Student: The target is a MaoC family dehydratase from Chryseobacterium: MIIINNFNEYRSLEGQMIGISAWHTIDQDQINRFADATLDNQWIHTDKERAEKDGPFKSTIAHGYLTLSLIPYLWKQIADVRNVKMEINYGIENLKFGDAVPVNSEVKLQAMVKSVINLRGTVKAVVEAKLLIKDHIKPAYTGDVVFLYHFKD

The starting nanobody, numbered sequentially along its chain, is: QVQLQQSGGGLVQAGGSLRLSCAASGRLKSLLIMGWFRQAPGKEREFVGGIILPLNRTTYADSVRGRFTISRDDAKATVYLQMNSLKPEDTAVYYCATAKFVVAGELFENLDIWGQGTQVTVSS

All structures and effects on binding here are computed estimates, with no experimental test behind them.

The first trial is V102->T in the binder's CDR3, where valine makes a backbone hydrogen bond with target I20. What happens?

Tutor: Predicted affinity rises, making this the incumbent. T102 keeps that bond, pairs with the target's I18 backbone and rests against its I2. Its hydroxyl also bonds to that backbone, which may outweigh contacts lost elsewhere.

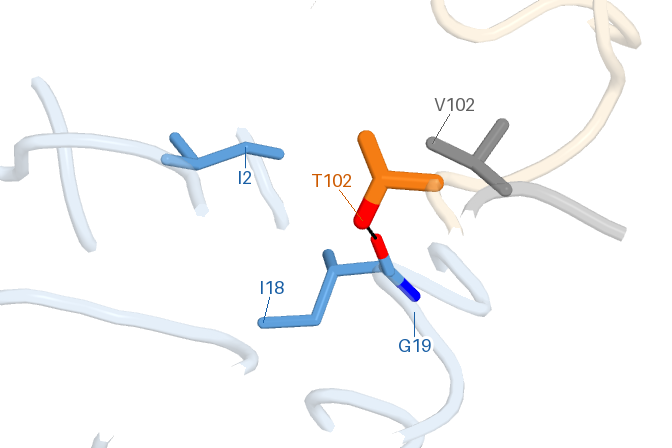
V102->T beside target I2, I18 and G19, with the old side chain gray, the new one orange and target residues blue. In every panel, a dashed line is a polar contact in that particular model; a bond that most other predictions lack is treated as absent in the text.

Student: Binder A104 pairs backbones with target I20 and lies against target S21 and A22. What about A104->Q?

Tutor: It ranks worse, and no reliable binding arrangement emerges. Glutamine may be too long for a spot where the backbones run close together.

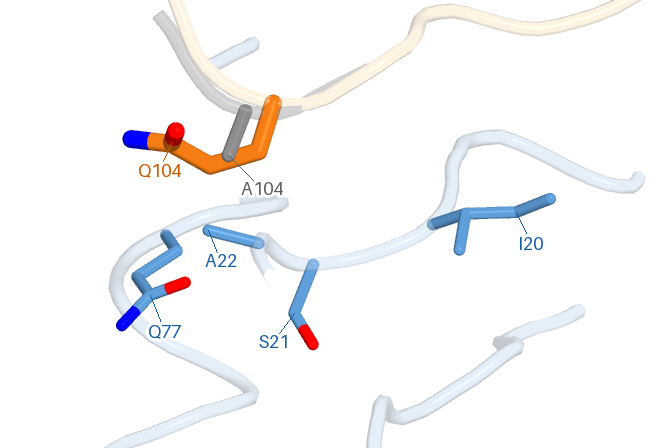
A104->Q near target I20, S21, A22 and Q77.

Student: In CDR1, L32 touches target I2, Q16 and I18. How does L32->W fare?

Tutor: Predicted affinity falls sharply. The binder's placement becomes uncertain, perhaps because tryptophan's rings cannot fit where leucine meets the two isoleucines.

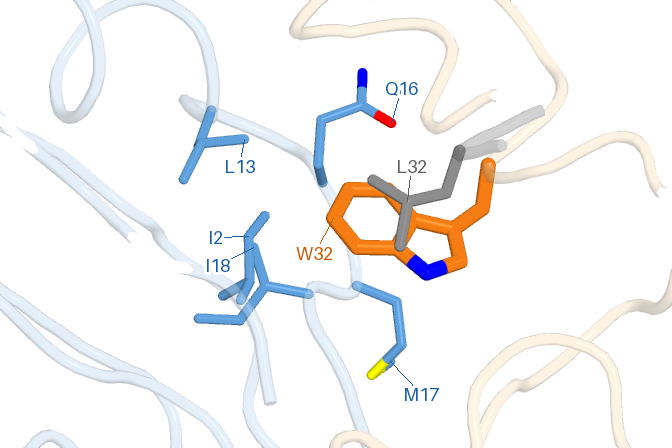
L32->W near target I2, Q16 and I18.

Student: And F108->Y, at a CDR3 position with no consistent target contact?

Tutor: It outperforms the incumbent in silico and is kept. Tyrosine has no consistent contact either. Elsewhere, binder K29 and P54 regain target Q16, binder L32 loses it, and binder G105 loses a backbone bond with target M1. These shifts don't clearly explain the gain.

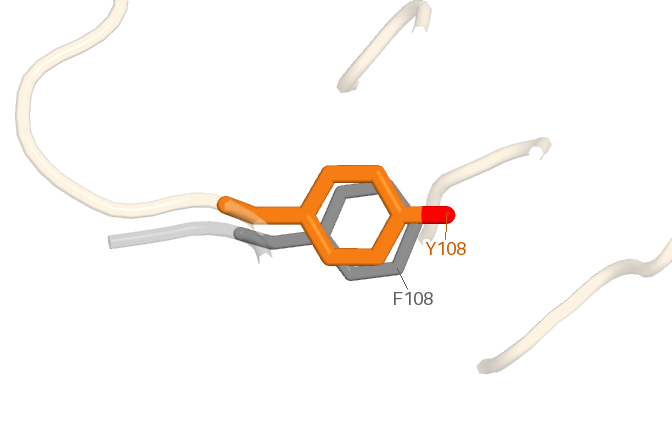
F108->Y, with no target residue close enough to draw.

Student: CDR2's L55 sits against target E9 and L13. What does L55->D do?

Tutor: It is expected to hurt badly, and leaves no dependable model of the complex. Aspartate probably sacrifices nonpolar packing while bringing a negative charge near the target's glutamate.

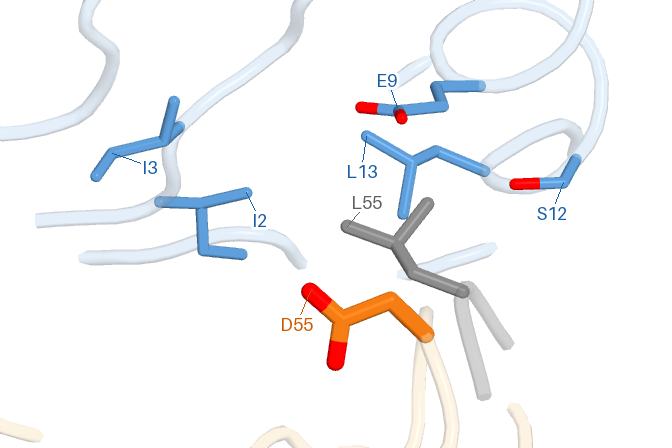
L55->D near target E9, S12 and L13.

Student: CDR3's F101 covers target M17 and I20. What about F101->L?

Tutor: That ranks worse. Leucine reaches the same residues, but an aromatic ring may cover their hydrophobic surface more fully.

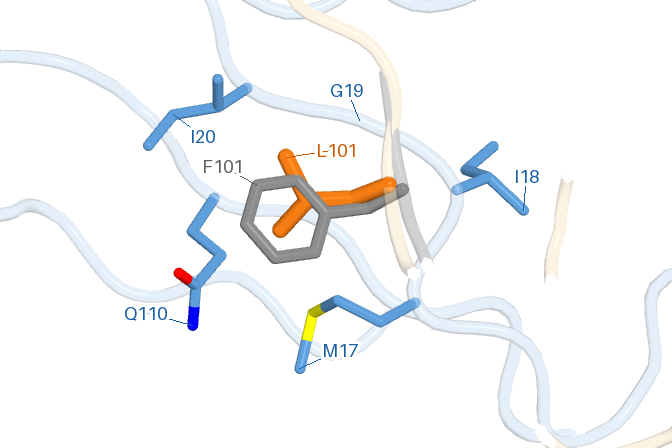
F101->L near target M17 and I20.

Student: Binder T102 touches target I2 and bonds to the target backbone at I18 and I20. How does T102->V do with binder Y108 in place?

Tutor: Predicted affinity falls, so threonine stays. Valine keeps the packing and backbone pairing but lacks the hydroxyl bond to target I18, suggesting that this bond contributes.

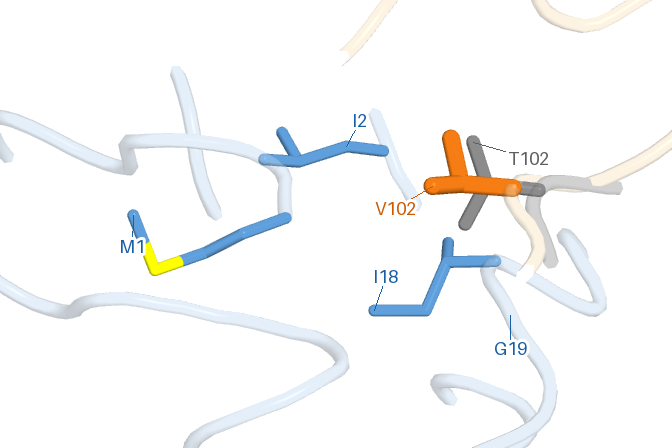
T102->V near target M1, I2 and I18.

Student: Next is L32->Y/T102->S/A104->W. The first two positions contact target I2 and I18, while the alanine lies along target I20 to A22.

Tutor: The combination underperforms severely in silico, with no trustworthy placement. The bulky rings may crowd the interface, echoing earlier enlargements at those positions, but no single substitution can be blamed.

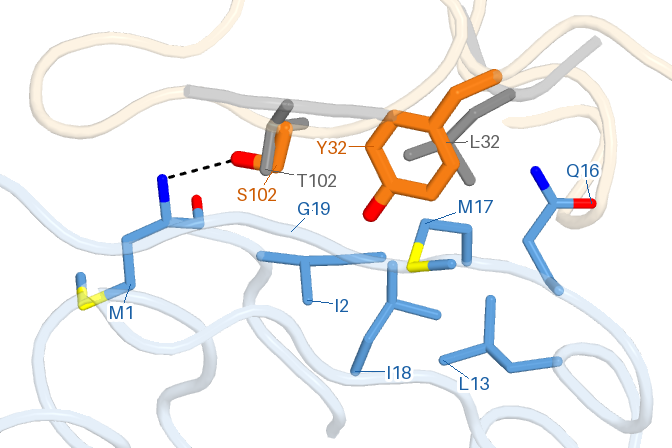
T102->S and L32->Y near target I2, Q16 and I18.

Student: What about L28->T/K100->F/F101->Y? Binder L28 has no lasting contact, K100 only grazes target Q16 and M17, and F101 covers target M17 and I20.

Tutor: Together they are expected to help, and all three enter the incumbent. T28 still has no lasting contact, F100 bonds through its backbone to target Q16, and Y101 preserves the ring's packing. Binder S30 replaces K29 in bonding to target Q16, which binder L32 touches again. Better engagement of that glutamine may contribute, though the credit cannot be divided.

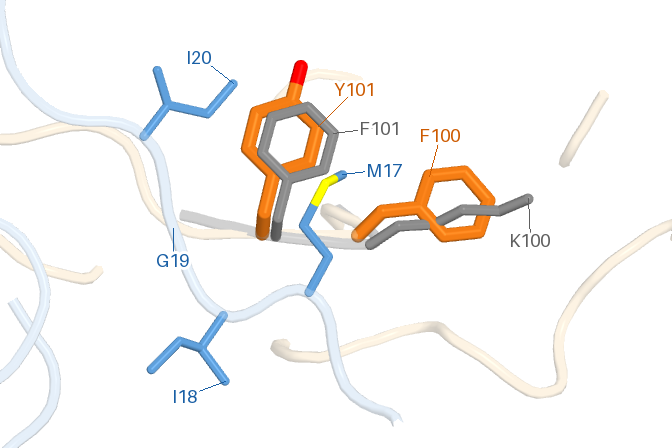
F101->Y and K100->F near target M17, I18 and I20.

Student: Given that backbone bond from binder F100 to target Q16, what does F100->S do?

Tutor: It ranks worse. Serine merely brushes target Q16 and M17, and the bond disappears. Phenylalanine may act indirectly, holding the loop where its backbone can reach.

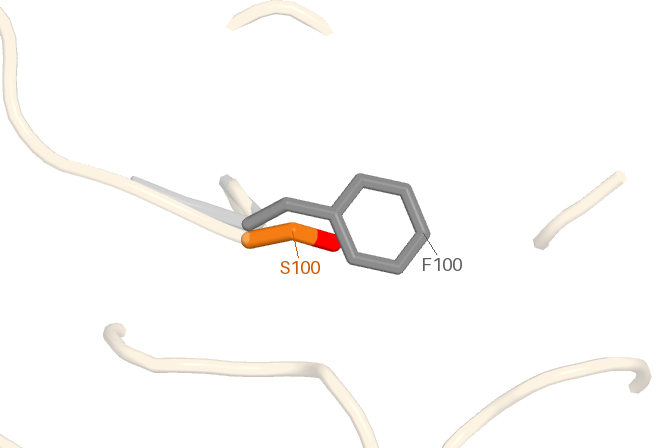
F100->S, with no target residue within drawing range.

Student: P54 in CDR2 leans on target L13. How about P54->L?

Tutor: Predicted affinity falls steeply. Leucine keeps that contact and adds target Q16, so the contacts don't explain the loss. Proline's rigidity may help shape CDR2.

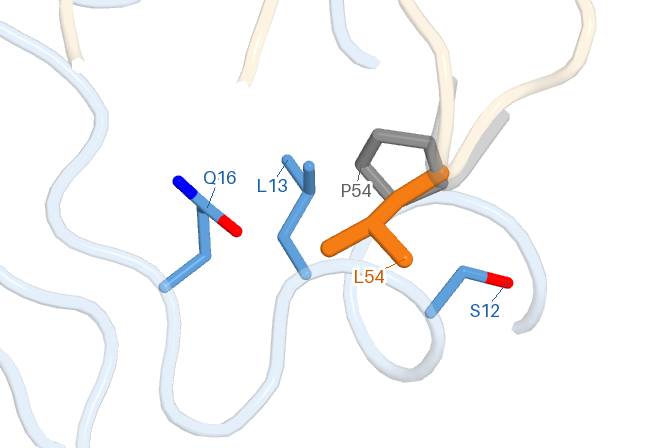
P54->L near target S12, L13 and Q16.

Student: And T102->I, replacing the threonine that touches target I2 and bonds to target I18 and I20?

Tutor: It ranks about level, and the incumbent stays. Isoleucine loses the hydroxyl bond, retains the backbone pairing and packs against target M1, I2 and I78. The wider nonpolar contact plausibly compensates in a way valine cannot.

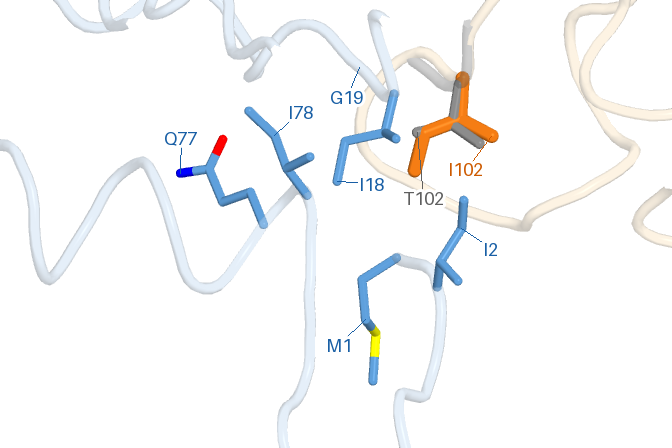
T102->I near target M1, I2, I18 and I78.

Student: Next comes L31->Q/L55->T/T102->M. Binder L31 skims target Q16, L55 meets target E9 and L13, and T102 pairs with target I18 and I20.

Tutor: This ranks far worse, and the binder cannot be placed with confidence. Lost leucine packing at 55 or lost beta branching at 102 could matter, but the trial doesn't separate them.

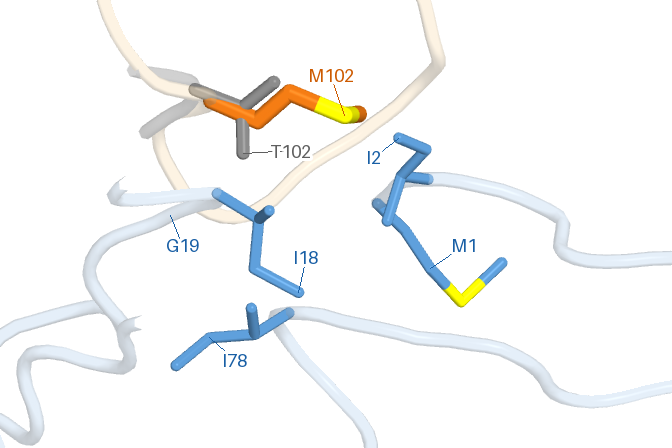
T102->M near target M1, I2, I18 and I78.

Student: What of L55->N/Y101->L/T102->E? The old residues contact target E9 and L13, M17 and I20, and I2, I18 and I20, respectively.

Tutor: It is expected to hurt greatly, and no convincing complex forms. Leucine at 101 already underperforms alone; asparagine and glutamate may add the cost of burying polar groups against hydrophobic side chains.

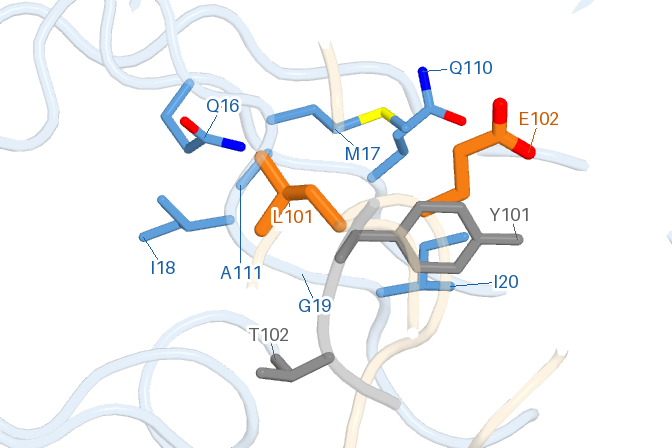
T102->E and Y101->L, overlaid on the incumbent's pose, near target M17, I18 and I20.

Student: How about Y101->W/T102->V/L107->M? Binder Y101 covers target M17 and I20, T102 bonds to target I18 and I20, and L107 in CDR3 hardly reaches target M1 and I2.

Tutor: It underperforms in silico. W101 adds packing with target I18, and M107 with target I2, but V102 lacks the hydroxyl bond. That loss may contribute, as valine alone suggests.

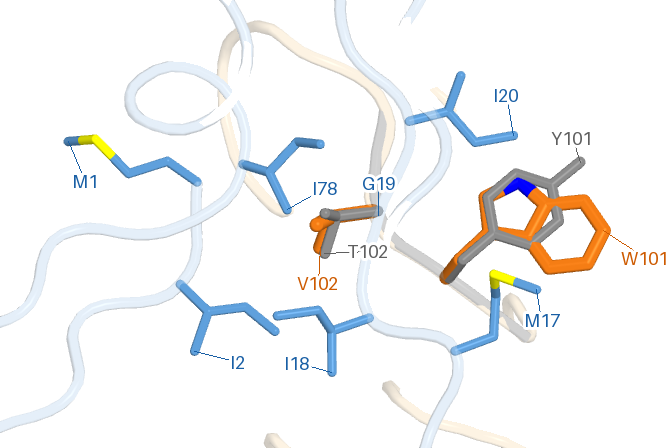
T102->V and Y101->W near target I2, M17, I18 and I20.

Student: And A104->S, where alanine pairs with target I20 and touches target S21 and A22?

Tutor: Predicted affinity is essentially unchanged, so alanine stays. Serine keeps the backbone bond and the contact with target A22, though not S21. Unlike glutamine, it seems small enough to fit.

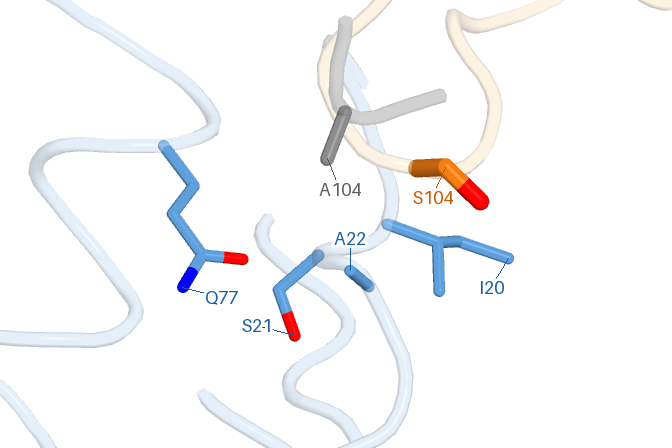
A104->S near target I20, S21 and A22.

Student: Which design comes out best overall?

Tutor: The one carrying L28->T/K100->F/F101->Y/V102->T/F108->Y, which ranks far better than the start, with moderate confidence in its predicted interface: QVQLQQSGGGLVQAGGSLRLSCAASGRTKSLLIMGWFRQAPGKEREFVGGIILPLNRTTYADSVRGRFTISRDDAKATVYLQMNSLKPEDTAVYYCATAFYTVAGELYENLDIWGQGTQVTVSS

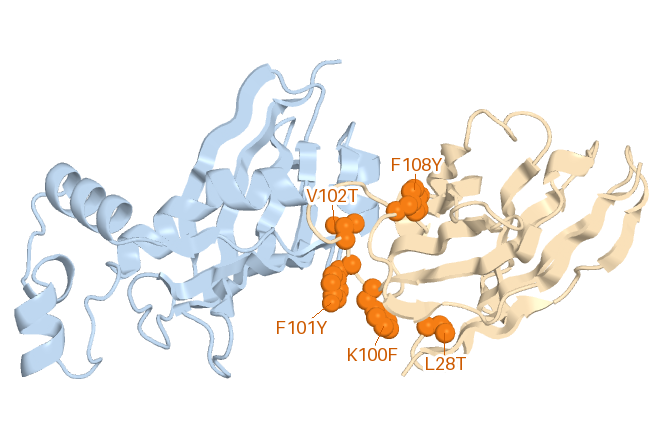
The final complex, target pale blue and binder pale orange, with side chains that differ from the start as orange spheres.

Student: What does this target want from a binder?

Tutor: The predictions favor a CDR3 that pairs with the target strand from I18 to I20, using binder positions 102 and 104. Threonine suits 102, with isoleucine about equal, while 104 does best small, as alanine or serine. They also favor phenylalanine at 100, phenylalanine or tyrosine at 101 over target M17 and I20, and, for unclear reasons, tyrosine at 108.

Around this core, the favored design keeps binder L32 against target I2 and I18, and binder P54 and L55 against target L13. Binder R57 bonds to the target's I3 backbone and forms a salt bridge with its E9, though no trial tests that residue.

The predictions argue against bulky replacements at 32 or 104, aspartate at 55, and giving up the proline at 54 or the aromatic rings at 100 and 101.